Our starting design is an 86-residue minibinder, modelled against a UspA domain-containing protein from Acetobacteraceae. It lays its second strand alongside a strand of the target and rests its first helix against a target helix.

Here is the target: MRLLVPSDGSSTAQRAVAFALWLAQDRPTASIVLLNVQNRETLGLSDIDVATENERDLAERQSAKALHGAIKACEEAGIRFEVRSEFGPIGETIERVARDVQPDQIVMGTRGLGRVTGMLFGSTATGVVHRAHVPVTLVRPGMRLPEGARPGRPRNQGTARP

And here is the starting binder: MELELKQGEIIPVENPREFLIELLKLAKKVEVDEEGNNFIVIFPSGGILMFRKEGNNIIILETEELTDEERDKVIDIAEKYLKKNQ

Backbone model:
Amino acid sequence: MRLLVPSDGSSTAQRAVAFALWLAQDRPTASIVLLNVQNRETLGLSDIDVATENERDLAERQSAKALHGAIKACEEAGIRFEVRSEFGPIGETIERVARDVQPDQIVMGTRGLGRVTGMLFGSTATGVVHRAHVPVTLVRPGMRLPEGARPGRPRNQGTARP
Amino acid sequence: MELELKQGEIIPVENPREFLIELLKLAKKVEVDEEGNNFIVIFPSGGILMFRKEGNNIIILETEELTDEERDKVIDIAEKYLKKNQ
Repeated sequence: MRLLVPSDGSSTAQRAVAFALWLAQDRPTASIVLLNVQNRETLGLSDIDVATENERDLAERQSAKALHGAIKACEEAGIRFEVRSEFGPIGETIERVARDVQPDQIVMGTRGLGRVTGMLFGSTATGVVHRAHVPVTLVRPGMRLPEGARPGRPRNQGTARP
Repeated sequence: MELELKQGEIIPVENPREFLIELLKLAKKVEVDEEGNNFIVIFPSGGILMFRKEGNNIIILETEELTDEERDKVIDIAEKYLKKNQ
């Protein structure tokens, strides 16, 4: 089992790593590919910013920072993992890496640290789900489910809502 | 035990992780909360299965527009891991 886990270092991304590790535990052949994607937006660069350093060097430092918690979690779990640091559009890069490493699924957060780091937004997650040829698991904060099986709630299946 | 995936049905499984690994292979998209306990599974057909994991119990919350094939596959997986206590 191989899981592709994009991470921007956010708390939601770290929860996605935790879910992937939970799936992979007790599986000797399991492995995780940790992916961070950087671009000018994630680096906080605008079209008018004057480049004072090599964008590649900045991206590498931000990628290492973003993946630090994920790497530590994988090491502590004793799981096989590899690290990929890429530069480009986030959704397209995730799909490209998925085609390259051939994971059984993608596990990722739906929200990140906004524009400060290599974040994963709802639009990014939607683009990944649309492009992916493998199942995509989205770990999301504030998930709402309908009230389900509660004692004393007889009105269940067959309820139509316009 | 005859499983139907009806709202409120509680499915005791011996290994919820293995159940999830097999179930998620059927999905187009899965949404899960940060605690790893509440799931929305969207199948390639557009059909939806919503459930909660509480320990070794899978609690069916809702199904929407599952095909008969998708429903049968989910039931087959659930039966494979069904806890058989006597």

Every structure and binding verdict here comes from computation, and none from experiment.

Along the paired strands, binder Lys28, Val30 and Val32 make backbone hydrogen bonds with target Val136, Leu138 and Arg140. The binder's helix covers target Trp22 and Leu23, and its later strands meet the target loop carrying Met143, Leu145 and Pro146. We compare each variant with the baseline, meaning the best design so far.

We begin in the binder's third strand, with Ile40→Leu. The predicted verdict: destabilizing for binding. Isoleucine rests against target Met143 and Leu145, whereas leucine only grazes Met143. We may be keeping a greasy side chain while losing the packing that pays for it.

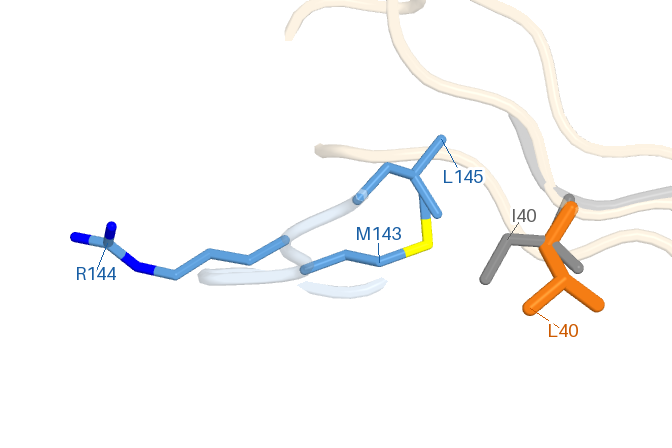
Ile40→Leu is shown with the old side chain in gray, the new one in orange, and target Met143, Arg144 and Leu145 in blue. Throughout, dashed lines are the polar contacts of just the one model drawn; the text counts only contacts that most of the models share.

Now look at Glu31→Leu, in the second strand. The prediction is sharply reduced binding. Glutamate forms a salt bridge with target Arg140. Leucine still touches that arginine and reaches target Met119, Phe121 and Leu138, but the charge pair is gone, and binder Lys29 leaves target Leu138. Extra hydrophobic contact apparently cannot replace the salt bridge.

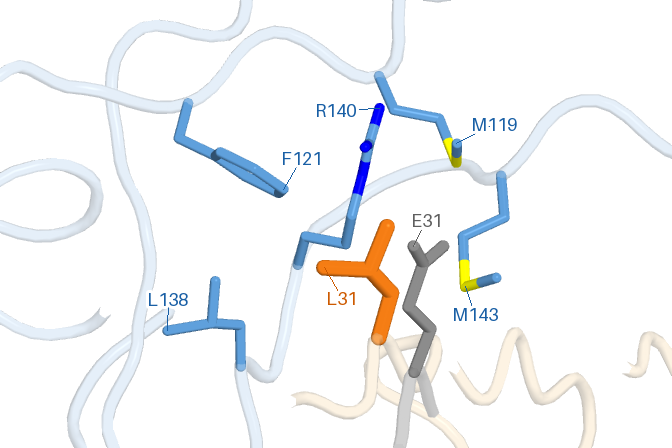
Glu31→Leu is shown with target Met119, Phe121, Leu138 and Arg140.

Computationally, the binder carrying Asp33→Glu binds less favorably than the baseline. Either side chain in this loop touches target Met143, and binder Arg17 even gains a hydrogen bond to the backbone of target Gln25. The contacts don't explain the loss.

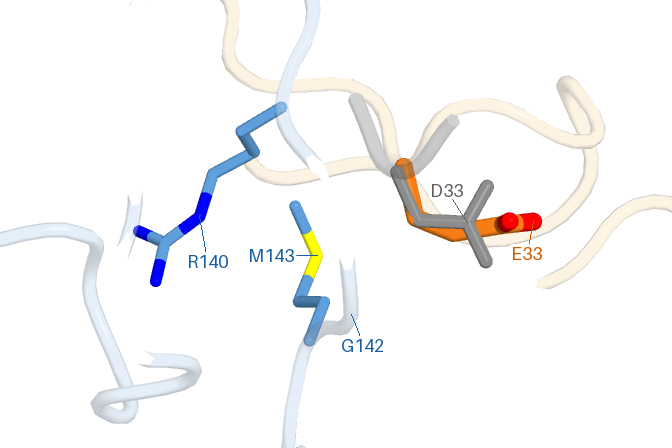
Asp33→Glu appears beside target Arg140, Gly142 and Met143.

Our next variant is Leu24→Phe, in the first helix. The predicted verdict: stabilizing for binding. Leucine only brushes target Gln105, Pro135 and Thr137, while phenylalanine settles against target Phe19 and Gln105. The larger ring probably fills spare room and gives Phe19 an aromatic partner. This becomes our baseline.

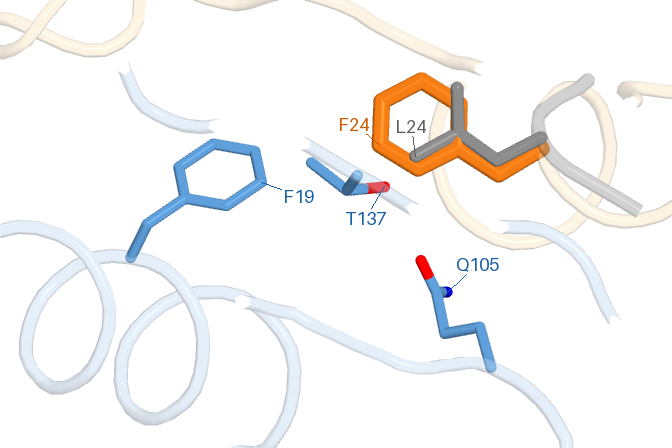
Leu24→Phe is shown with target Phe19, Gln105 and Thr137.

Consider Val32→Ile, in the second strand. The prediction is reduced binding. Isoleucine keeps valine's backbone hydrogen bonds and its contacts with target Phe19 and Val139, and adds target Thr137. However, binder Glu34 loses a backbone hydrogen bond to target Arg140, so the added bulk may disturb the end of the strand pairing.

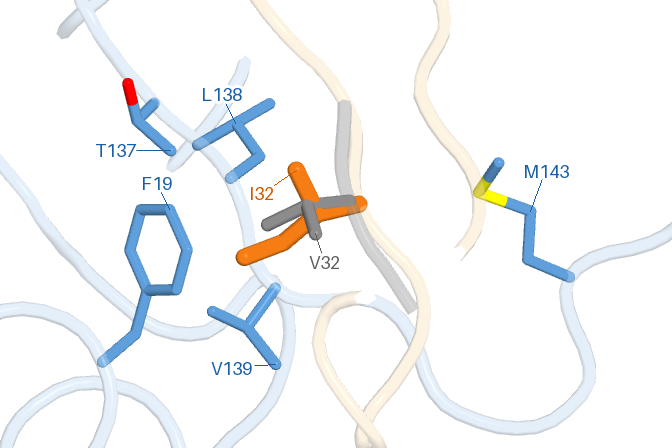
Val32→Ile sits among target Phe19, Thr137, Leu138 and Val139.

Asp33→Glu comes up again, now with Phe24 in place, and its computed binding falls short of the baseline. The contact with target Met143 stays. Binder Glu34 gains a salt bridge to target Arg15 and contact with Arg140, and binder Asn38 reaches target Met143. Again, the added contacts leave the decline unexplained.

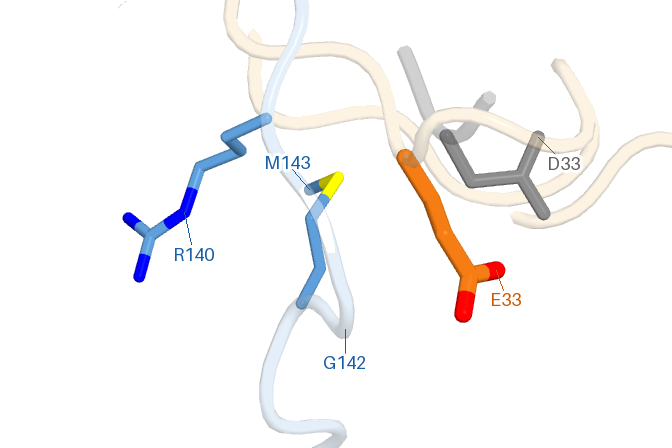
Asp33→Glu is drawn with target Arg140, Gly142 and Met143.

In the third strand, the mutation is Phe39→Tyr. The predicted verdict: neutral for binding. Both rings lie against target Phe19, and the hydroxyl seems to add little. The baseline keeps phenylalanine.

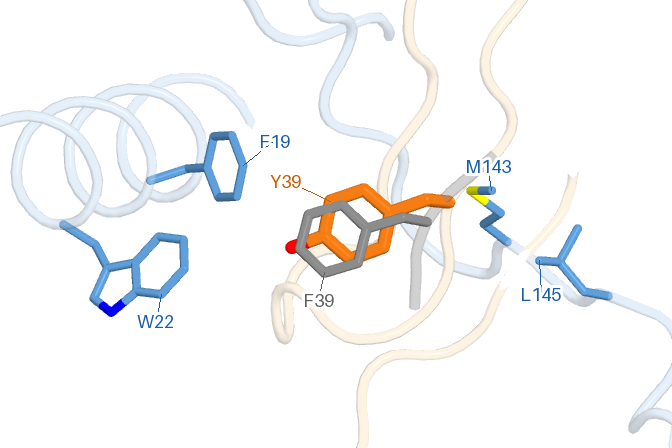
Phe39→Tyr is shown with target Phe19, Trp22, Met143 and Leu145.

Turn to Lys28→Phe, in the second strand. The prediction is weaker binding. Lysine donates a hydrogen bond to the backbone of target Val129, and its own backbone pairs with target Val136. Phenylalanine leans on Val129 but makes neither bond, which suggests that this end of the strand depends on polar anchoring.

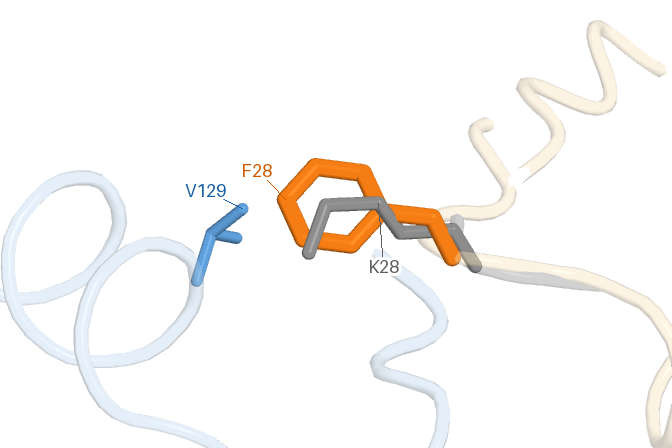
Lys28→Phe appears next to target Val129.

In the model, the binder carrying Lys53→Asn binds less well than the baseline. This fourth-strand lysine lies against target Trp22, while asparagine finds no lasting partner, although binder Lys28 gains packing with target Val129. A long, positively charged side chain suits an aromatic ring, and asparagine is probably too short to reach it.

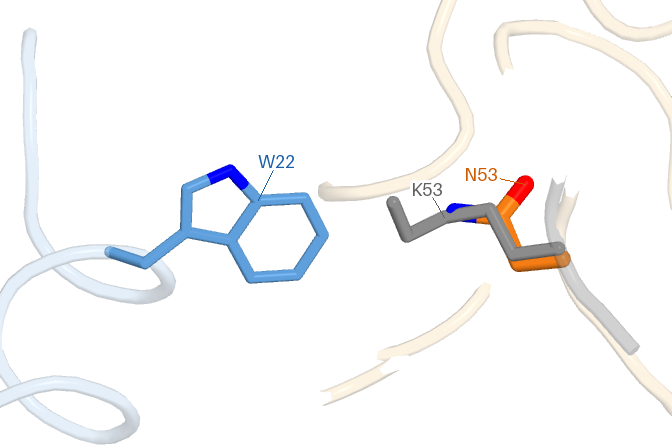
Lys53→Asn is shown with target Trp22.

Next is Ala27→Glu, in the loop before the second strand. The predicted verdict: strongly destabilizing for binding. Both residues only skim target Pro135, so the contacts offer no explanation. Perhaps this turn tolerates the extra size or charge poorly.

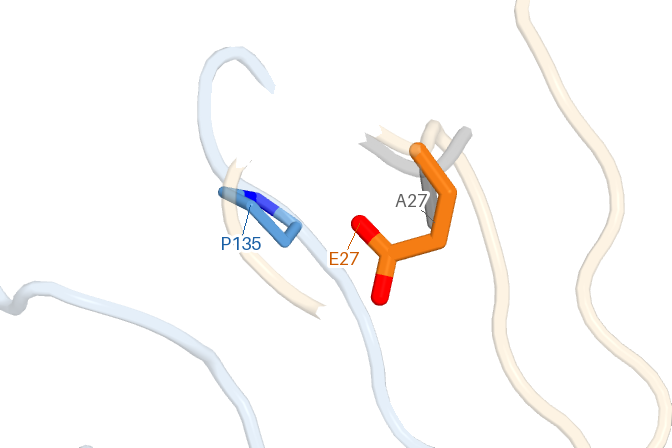
Ala27→Glu is shown near target Pro135, with the old binder laid onto the new pose.

Take Glu34→Lys, in the loop after that strand. The prediction is reduced binding. Contacts with target Arg15 and Pro141 survive, as does the backbone bond to target Arg140. But a positive charge now sits close to Arg15, and repulsion is the likely cost.

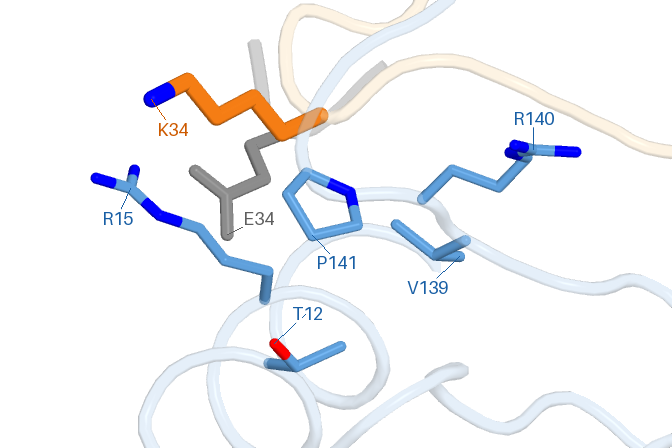
Glu34→Lys is drawn with target Arg15, Arg140 and Pro141.

Computationally, the binder carrying Asp33→Leu binds far less favorably than the baseline. Leucine keeps the contact with target Met143 and adds Arg140. Elsewhere, binder Glu34 loses its backbone bond to target Arg140, and binder Ile40 and Met50 come away from target Met143 and Pro146, respectively. Since glutamate also does worse here, the loop seems to prefer aspartate's short, polar side chain.

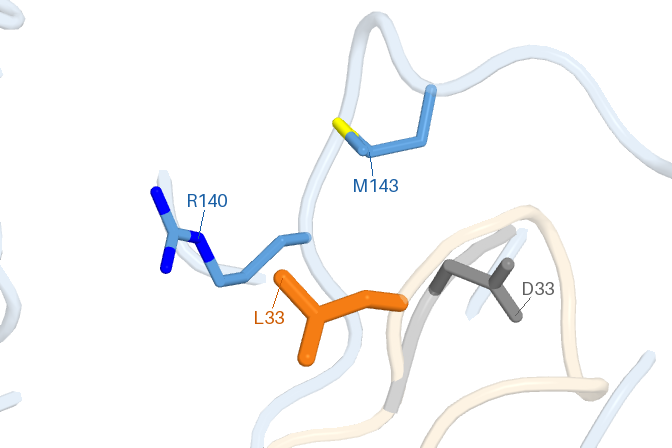
Asp33→Leu is shown with target Arg140 and Met143, the old binder overlaid on the new pose.

Back in the third strand, the variant is Ile40→Lys. The predicted verdict: stabilizing for binding. Lysine gives up isoleucine's packing against target Met143 and Leu145, and only grazes Met143. Binder Leu61 moves from target Leu145 to Pro146, and binder Lys28 gains packing with target Val129. Remember that leucine at position 40 loses the same packing and does worse, so the direct contacts can't explain this gain. A flexible, charged side chain may simply suit a partly exposed site. Lys40 joins Phe24 in the baseline.

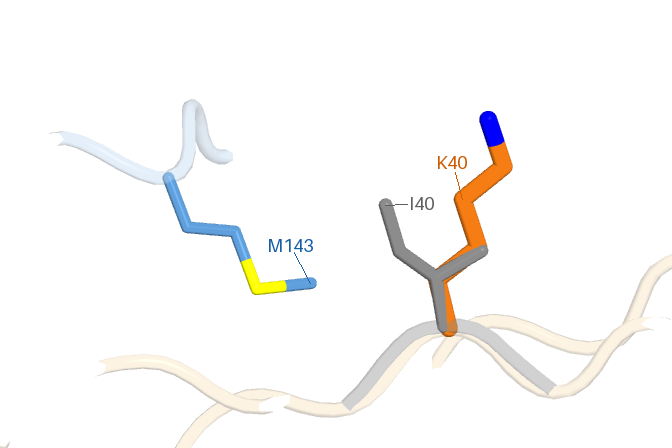
Ile40→Lys appears beside target Met143, with the old binder laid onto the new pose.

Now look at Lys40→Arg. The prediction is essentially unchanged binding. Where lysine skims target Met143, arginine hydrogen-bonds to the backbone of target Arg144. Binder Met50 gains target Leu145, while binder Leu61 loses target Pro146. Either long, positive side chain appears acceptable, and we keep lysine.

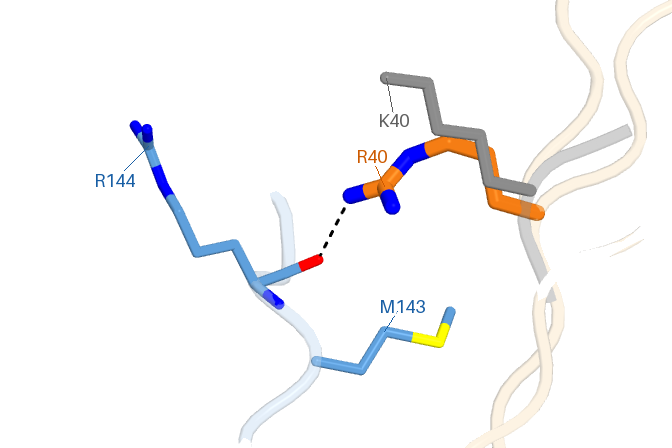
Lys40→Arg is shown with target Met143 and Arg144.

With Arg17→Ser, in the first helix, computed binding is comparable to the baseline. Serine still touches target Trp22 and Leu23, but loses Gln25 and the salt bridge to Asp26. Meanwhile, binder Pro16 meets target Trp22, and target Arg27 gains packing from binder Glu18 and a salt bridge from binder Glu22. These changes may cancel out. Arg17 stays.

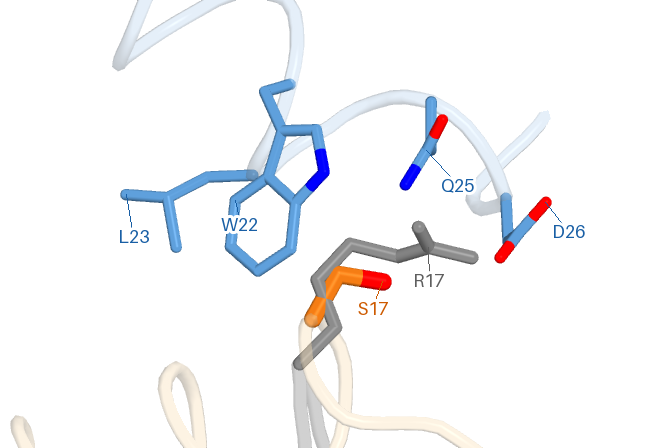
Arg17→Ser is drawn with target Trp22, Leu23, Gln25 and Asp26.

In the fourth strand, the mutation is Arg52→Ile. The predicted verdict: strongly destabilizing for binding. Arginine hardly reaches target Ala149, and isoleucine only brushes target Leu145 and Pro151. Binder Leu61 shifts from target Pro146 to Leu145, while binder Glu31 and Ile59 pick up target Met143 and Pro151, respectively. The packing around that target loop changes, but nothing in it clearly explains so large a loss.

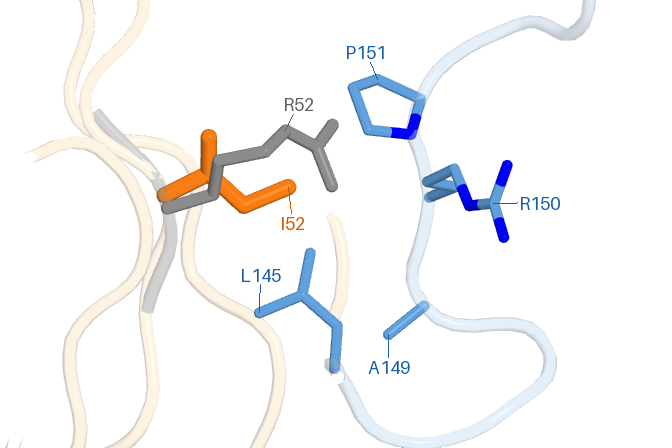
Arg52→Ile is shown with target Leu145, Ala149, Arg150 and Pro151.

Consider Val32→Phe, in the second strand. The prediction is much weaker binding. The ring keeps valine's contacts with target Phe19 and Val139, and its backbone bonds hold, but the pose shifts. Binder Glu31, Glu34 and Leu61 lose their packing against target Arg140, Pro141 and Pro146, respectively. Together with the isoleucine result, this suggests a site with little room beyond valine.

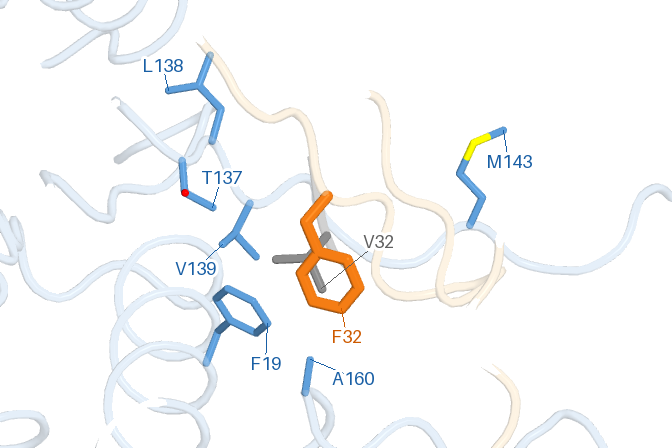
Val32→Phe sits among target Phe19, Thr137, Leu138 and Val139.

So our best design is Leu24→Phe + Ile40→Lys. It is predicted to bind far better than the start, and its interface is modelled with confidence.

Here is its sequence: MELELKQGEIIPVENPREFLIELFKLAKKVEVDEEGNNFKVIFPSGGILMFRKEGNNIIILETEELTDEERDKVIDIAEKYLKKNQ

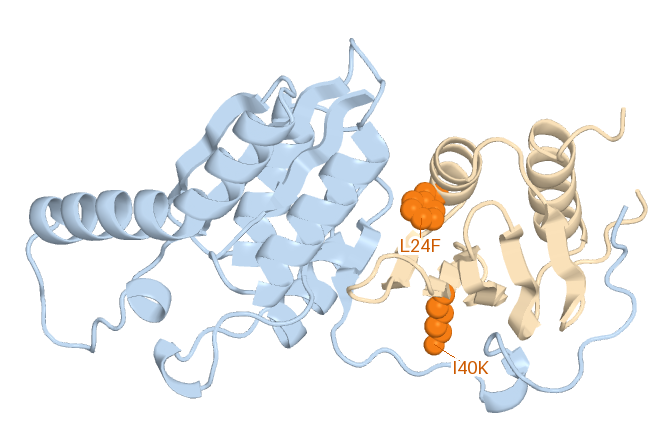
The whole final complex shows the target in pale blue and the binder in pale orange, with the side chains of Leu24→Phe + Ile40→Lys as orange spheres.

What does this target want from a binder? The predictions favor a strand paired with target residues 136 to 140, with binder Lys28 hydrogen-bonding at one end, Val30 and a compact Val32 along it, and an acidic Glu31 facing target Arg140. They favor aromatic rings at binder positions 24 and 39 around target Phe19, and the long binder Lys53 against target Trp22. At binder position 40 they prefer lysine or arginine, while position 17 accepts serine as well as arginine.

On the binder, they disfavor extra bulk at position 32, a positive charge at position 34, and the replacements we have seen for Ala27, Asp33 and Arg52, even though those residues touch the target only modestly. They also disfavor trading the polar bonds of Lys28 or Glu31 for hydrophobic contact.